User: How does this starting nanobody sit on its target, an SH3 domain-containing protein from Alphaproteobacteria?

Target: MRKFMIALLGASVLAGAAEAYDGEQFVVCKLNPLGDNFLALRSCGSTSCDVIRKLGPDTFVITMEPYATNGWREVIVQQSSQDWSYAGVKGWVYGKYICHVDLSE

Starting nanobody: QVQLQESGGGLVQPGGSLRLSCTASESILSMVVLGWYRQISGKERELVARIKVRRNTTDYSDSVKGRFTITRDNTKNTVYLQMNSLKRGDTAVYYCNAVYRSGRVFVPIWGQGTQVTVSS

Predicted complex (target, then binder):
């Protein structure tokens, strides 16, 4: 259905591809259980931004964009791995501590 | 503005069946999820069944698995909930739900609700 403009690429707009992103499920991972053992959900994508919520290990999230910005990803928190309401708290997490969940199940 | 219109509710005896319909004013193929929720009197609204549109996968609450089936007709922009083996505990207002993405936000939309009453 969607085709990329080939020969006359100067007028091609890629915004349509970005608009088709429904998000992907990730889970909080790689936390040190002997340390703080949480991932900060922040108001913006920086360690200087306010912490909105502390996410424990095995917390599921939906990413808002397919990429990180300076290592940070905007996410919506899921109440469970089955929560596809898109109604959860939104914020930013450092992407190193979220792992992609295989959706083939 | 996307609108959802439900129909098919009513009074039914335990063990009976009903089919709910929900027609969208725009293409359901452009939605992220389509679903049915219910509100049992005195309780919070809860998921009944959902379709993830692009993956074409379905989810059901444990309380309805094996008895209810969510389906859709993309050409009619309509979502259905077939409810079989109805129990008194299924009495609720049933709401059609869809979620679409507008820019950087996910936007939920809701129907007005249709009453299902299971009573002998």
């Amino acid at each position: 259905m969607r085709k990329f403009m080939i020969a006359l690429l100067g007028a091609s707009v890629l915004a349509g591809a970005a608009e088709a992103y429904d998000g992907e499920q990730f889970v909080v991972c790689k936390l040190n259980p002997l340390g703080d053992n949480f991932l900060a959900l922040r108001s913006c994508g920086s360690t200087s931004c306010d912490v909105i919520r502390k996410l424990g290990p095995d917390t599921f999230v939906i990413t808002m964009e397919p990429y990180a910005t300076n290592g940070w990803r905007e996410v919506i928190v899921q109440q469970s791995s089955q929560d596809w309401s898109y109604a959860g708290v939104k914020g930013w997490v450092y992407g190193k501590y979220i792992c992609h969940v295989d959706l083939s199940e | 503005q996307v609108q959802l219109q439900e129909s098919g509710g009513g009074l039914v005896q335990p063990g009976g069946s009903l089919r709910l319909s929900c027609t969208a004013s725009e293409s359901i193929l452009s939605m992220v999820v389509l679903g049915w929720y219910r509100q049992i009197s005195g309780k919070e609204r809860e998921l009944v069944a959902r379709i993830k549109v692009r993956r074409n996968t379905t989810d059901y609450s444990d309380s309805v698995k094996g008895r209810f089936t969510i389906t859709r007709d993309n050409t009619k922009n309509t979502v259905y909930l077939q409810m079989n083996s109805l129990k008194r505990g299924d009495t609720a207002v049933y709401y059609c739900n869809a979620v679409y993405r507008s820019g950087r936000v996910f936007v939920p939309i809701w129907g007005q609700g249709t009453q299902v009453t299971v009573s002998s």

Reply: The structures and effects described here come from computation, so they are plausible but unmeasured. Numbering is sequential along each chain.

The binder's CDR2 lays Arg50 and Lys52 against target Trp84, while Arg54 forms a salt bridge with target Asp22. Val32 in CDR1 and Val99 in CDR3 meet target Tyr86. Also in CDR3, Phe106 rests among target Asp22, Met64, Ile76 and Tyr86, and Arg101 and Arg104 face the target's acidic patch at Glu65 and Glu74.

User: What does R50F/V99I do in the first trial?

Reply: Predicted binding is stronger, and this becomes the incumbent, the design on which further mutations build. Phe50 gives up a hydrogen bond to the backbone of target Gln82 but stays against Trp84, while Ile99 still meets target Tyr86. Binder Tyr60 and Arg104 gain backbone hydrogen bonds to target Gln82 and Lys90, respectively. More hydrophobic side chains plausibly suit the two aromatics, though neither mutation can be credited alone.

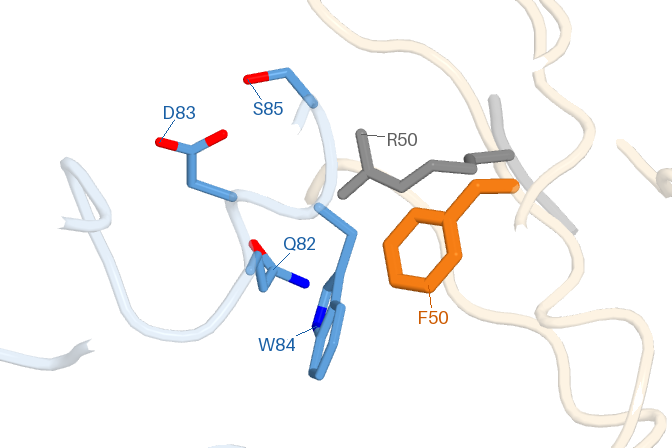
R50F beside target Gln82, Trp84 and Ser85, with the old side chain gray, the new one orange and target residues blue. Dashes in these pictures mark polar contacts in a single prediction; the discussion ignores those that don't recur across predictions.

User: What about R55I/R101M?

Reply: The pair is computed to be unfavorable and is dropped. Position 55 has no lasting contact before or after. Arg101, however, hydrogen-bonds to the backbones of target Tyr21 and Met64 and pairs with Glu65, whereas methionine only grazes Tyr21 and Asp22. Binder Arg104 also loses its bond to target Lys90. The missing polar network is the likely cost.

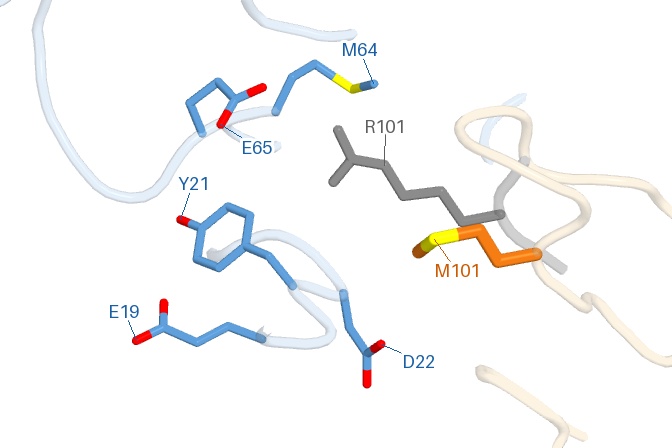
R101M near target Tyr21, Asp22, Met64 and Glu65.

User: How does K52L/T58K fare?

Reply: It gives stronger predicted binding and becomes the incumbent. Leu52 keeps the contact with target Trp84, while neither residue at 58 steadily touches the target. Binder Val33 now reaches Trp84 too, and Phe50 adds target Gln82. Leucine may give the indole ring a better nonpolar neighbor than lysine does, though Lys58 could contribute indirectly.

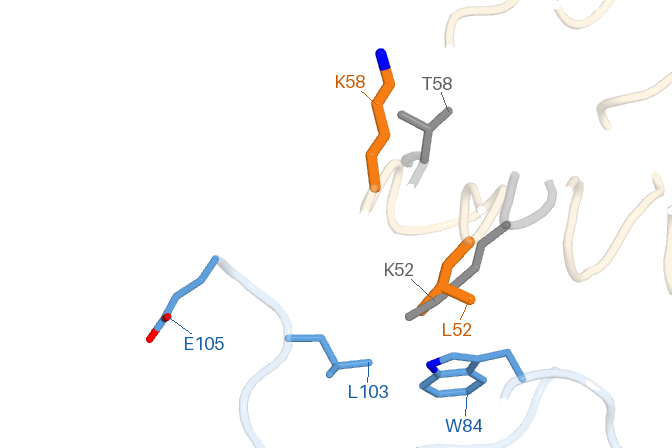
K52L/T58K with target Trp84, Leu103 and Glu105.

User: And L52F/I99D?

Reply: Predicted binding is far weaker, so the incumbent stays. No reliable pose emerges to show new contacts. Aspartate would put a charge where Ile99 lies against target Tyr86, and phenylalanine might crowd target Trp84, but both are inferences.

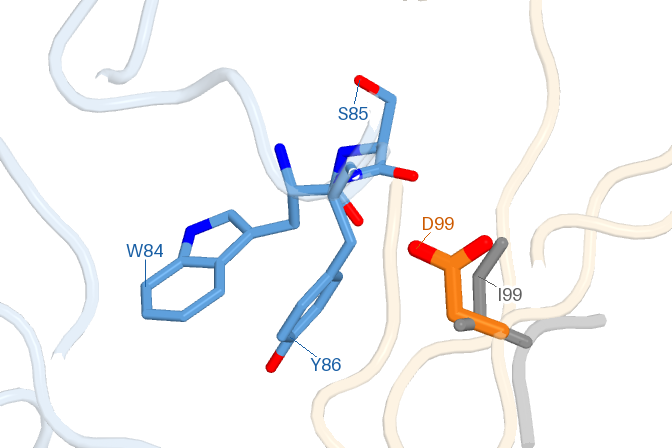
I99D near target Trp84, Ser85 and Tyr86.

User: What happens with L52V/R54Y?

Reply: This is computed to be strongly unfavorable and is discarded. The binder's placement is uncertain. Tyrosine cannot reproduce Arg54's salt bridge to target Asp22, and valine may be too short to cover target Trp84 as leucine does.

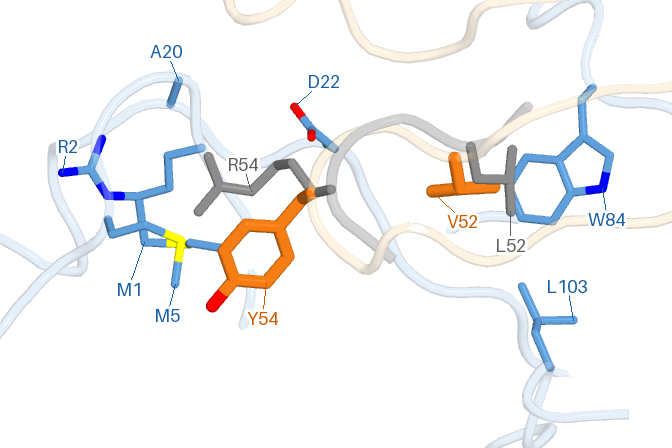
L52V/R54Y with target Ala20, Asp22, Trp84 and Leu103.

User: What comes of V32N/D59Y?

Reply: Predicted binding is weaker, and the incumbent holds. Asn32 gains a hydrogen bond to target Asp22 but loses valine's contact with Tyr86. Tyr59 leans on target Gln82 without the hydrogen bond that aspartate makes, and binder Tyr60 loses its bond there too. Binder Val33 also leaves target Trp84. The new hydrogen bond apparently does not repay these losses.

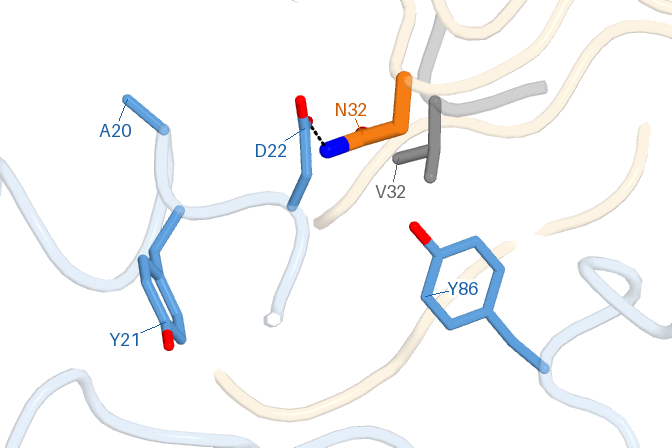
V32N beside target Ala20, Tyr21, Asp22 and Tyr86.

User: How about L52S/I99Y?

Reply: With much weaker predicted binding, it is set aside. Tyr99 keeps target Tyr86 and adds packing and a hydrogen bond at Ser85, but the small, polar Ser52 lets go of target Trp84. Binder Val33 loses that ring as well, and Phe50 loses target Gln82, suggesting that the whole cluster around the tryptophan loosens.

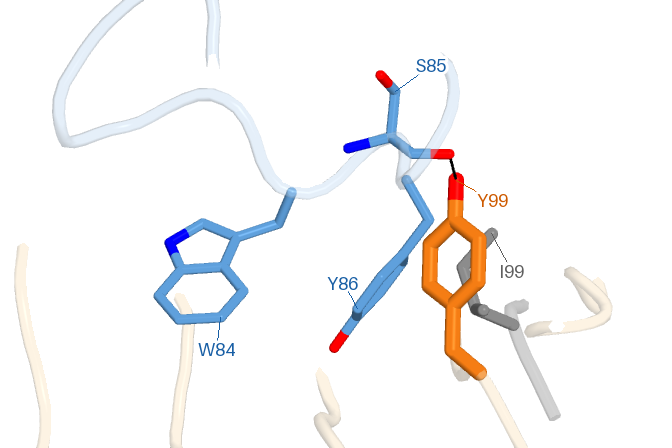
I99Y with target Trp84, Ser85 and Tyr86.

User: What does the T57V/I99L trial show?

Reply: Predicted binding is about the same, so the incumbent is kept. Val57 in CDR2 settles against target Leu103, which threonine only brushes, and Leu99 meets target Tyr86 as isoleucine does. Binder Phe106 loses target Asp22. These changes may be minor or may offset each other.

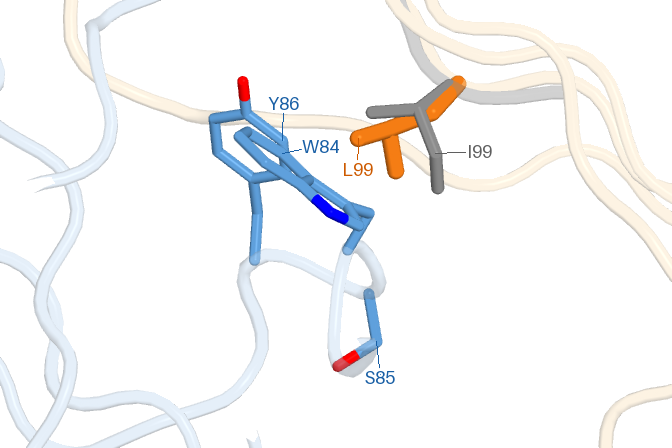
I99L beside target Trp84, Ser85 and Tyr86.

User: And V33S/R104K?

Reply: These mutations are computed to be unfavorable, and neither is kept. Val33 touches both target Trp84 and Tyr86, while serine hardly reaches Trp84. Lys104 retains the salt bridge to target Glu74 and the backbone bond to Lys90, but loses Glu65. Arginine's broad guanidinium group probably spans the glutamates better, though either loss could explain the result.

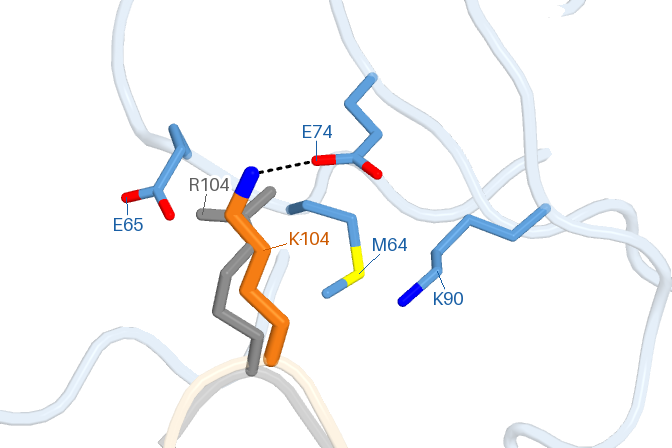
R104K among target Met64, Glu65, Glu74 and Lys90.

User: What is the effect of V32M/R101Q?

Reply: Predicted binding is weaker, leaving the incumbent in place. Met32 only skims target Asp22 and Tyr86, where valine packs. Neutral Gln101 loses arginine's salt bridge and its bonds to the target backbone, keeping just a faint touch on target Tyr21. Polarity alone seems insufficient there without arginine's reach and charge.

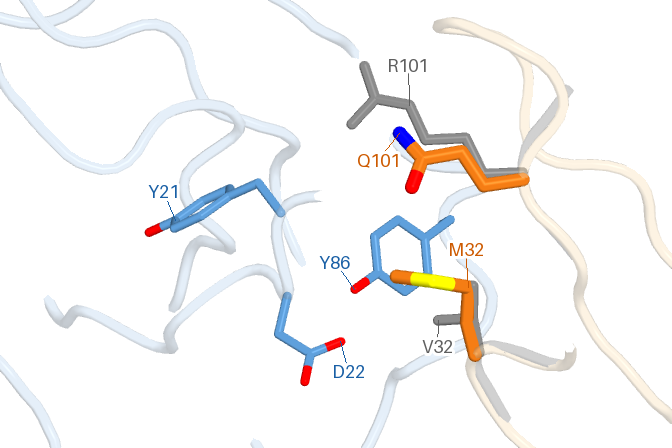
V32M/R101Q near target Tyr21, Asp22 and Tyr86, with the old binder laid onto the new pose.

User: How does R101N/F106G turn out?

Reply: It is computed to be highly unfavorable and is not carried forward. The complex has no dependable arrangement. Glycine removes the ring that lies among target Met64, Ile76 and Tyr86, and asparagine is presumably too short for Arg101's network, so CDR3 may lose two anchors together.

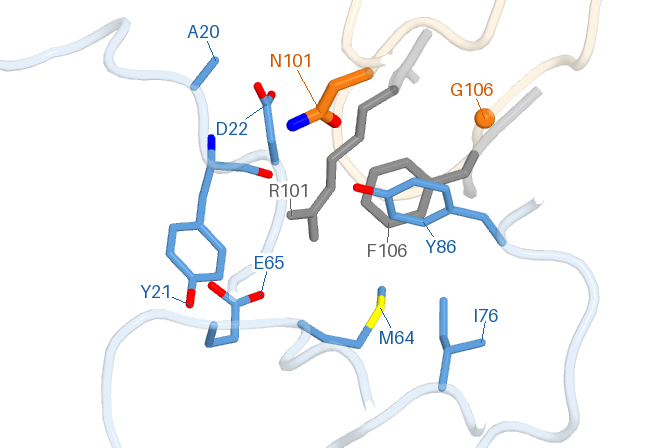
R101N/F106G laid onto the earlier design's pose, near target Tyr21, Met64, Glu65, Ile76 and Tyr86.

User: What about V33I/D59E?

Reply: Predicted binding is far weaker, and the incumbent remains. Ile33 keeps target Tyr86 but loses Trp84. Glu59 scarcely reaches target Gln82, to which aspartate hydrogen-bonds, and binder Phe50 and Tyr60 lose their hold on that residue too. Each mutation adds only one carbon, which suggests that this region depends on exact fit as well as chemical type.

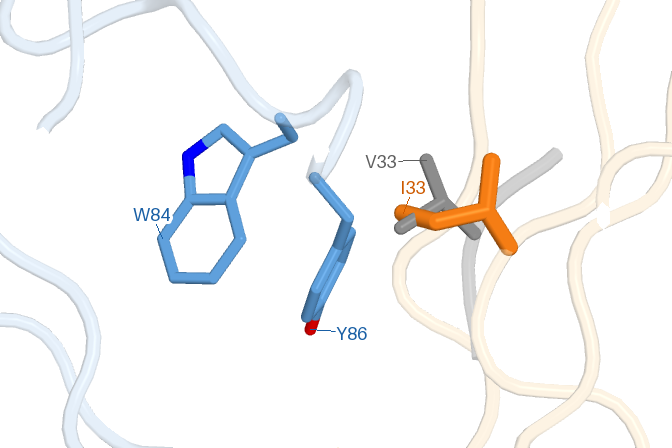
V33I beside target Trp84 and Tyr86.

User: And V33W/F106L?

Reply: That combination is computed to be very unfavorable and is dropped. Without a trustworthy pose, the reasons are conjecture. Tryptophan may overfill valine's space beside target Trp84 and Tyr86, while leucine lacks the broad, flat face that Phe106 offers the target.

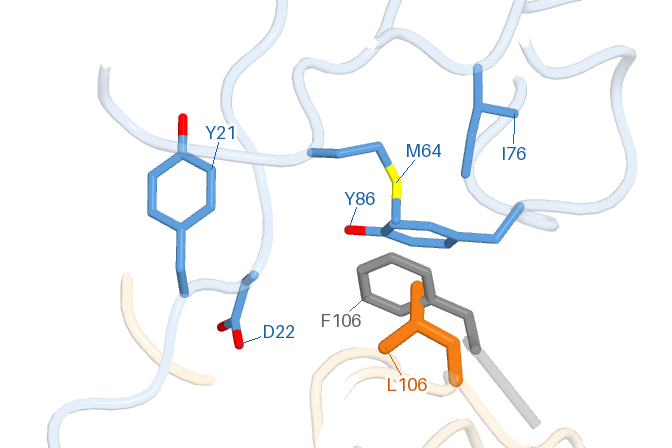
F106L laid onto the earlier design's pose, among target Asp22, Met64, Ile76 and Tyr86.

User: What does L52N/R55L give?

Reply: Much weaker predicted binding, so the incumbent stands. Again no pose is reliable. In the incumbent, Leu52 rests on target Trp84 and Arg55 on target Leu103. A polar amide probably replaces leucine poorly against the ring, but the share due to Leu55 is unknown.

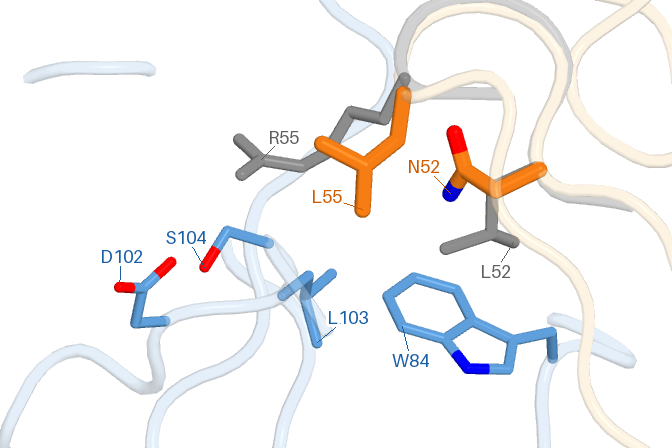
L52N/R55L laid onto the earlier design's pose, near target Trp84 and Leu103.

User: How does R54K/T57S compare?

Reply: Predicted binding is essentially unchanged, and the incumbent is retained. Lys54 preserves the salt bridge with target Asp22 and hydrogen-bonds to the backbone of Ala20. Ser57, like threonine, merely brushes target Leu103. Either positive side chain appears to serve at 54.

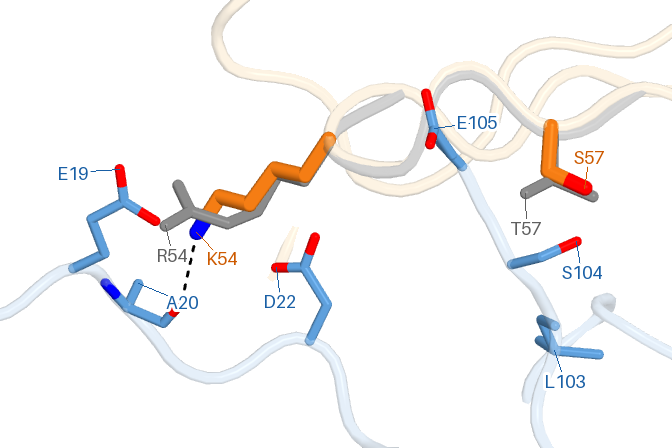
R54K/T57S with target Ala20, Asp22 and Leu103.

User: What happens with L52M/R55K?

Reply: The pair is computed to be unfavorable and is set aside. Met52 still touches target Trp84, but binder Val33 no longer does, and Lys55 loses arginine's contact with target Leu103. Binder Arg54 gains a bond to the backbone of target Ala20, apparently too little to compensate. Flexible methionine may support the cluster less well than leucine.

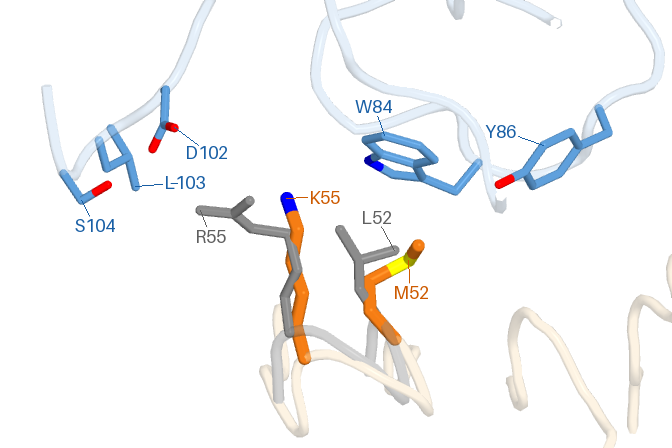
L52M/R55K near target Trp84, Tyr86 and Leu103.

User: And V32A/T57I?

Reply: Predicted binding is stronger, making this the new incumbent. Ala32 keeps target Asp22 but gives up Tyr86, Ile57 packs against target Leu103, and binder Ile99 gains target Ser85. The hydrophobic contact at 57 may help, yet valine makes it too in a trial with no net gain, and the Ser85 contact also appears in rejected variants. The contacts therefore do not settle which mutation matters.

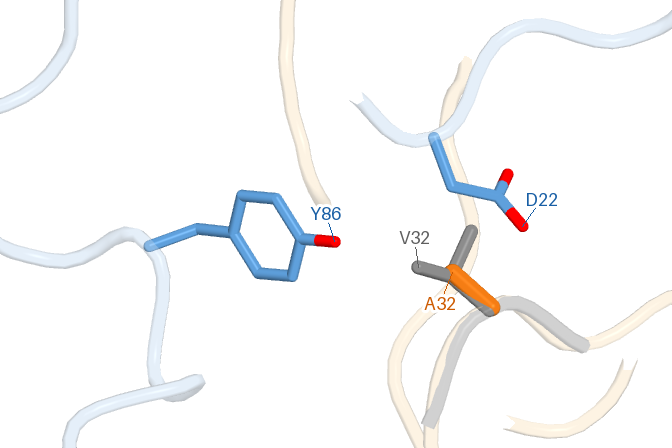
V32A beside target Asp22 and Tyr86.

User: Which design is best overall?

Reply: The one carrying V32A/R50F/K52L/T57I/T58K/V99I. Its predicted binding is far stronger than the starting design's, and its interface is modelled with confidence.

Final nanobody: QVQLQESGGGLVQPGGSLRLSCTASESILSMAVLGWYRQISGKERELVAFILVRRNIKDYSDSVKGRFTITRDNTKNTVYLQMNSLKRGDTAVYYCNAIYRSGRVFVPIWGQGTQVTVSS

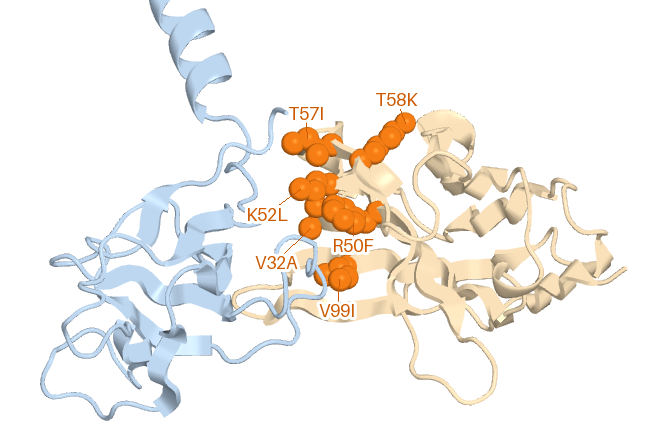
The whole final complex, with the target pale blue, the binder pale orange and side chains that differ from the start as orange spheres.

User: What does this target want from a binder?

Reply: The predictions favor a closely fitted hydrophobic surface around target Trp84 and Tyr86, built from binder Val33, Phe50, Leu52, Phe106 and isoleucine or leucine at 99. They also favor a small nonpolar residue at binder position 32 together with Ile57 against target Leu103.

Around that surface, they favor specific polar partners: binder Arg101 for target Glu65 and the nearby backbone, Arg104 for target Glu65 and Glu74, a positive charge at 54 for target Asp22, and Asp59 with the Tyr60 backbone for target Gln82. Binder Arg55, which ends up bonded to the backbone of target Gly23, also seems worth keeping.

Because the mutations come in pairs, individual preferences remain inferences. Still, the predictions argue against polar or resized side chains at 33 and 52, aspartate or tyrosine at 99, removing the ring at 106, and neutralizing the charges that face the target's acidic residues.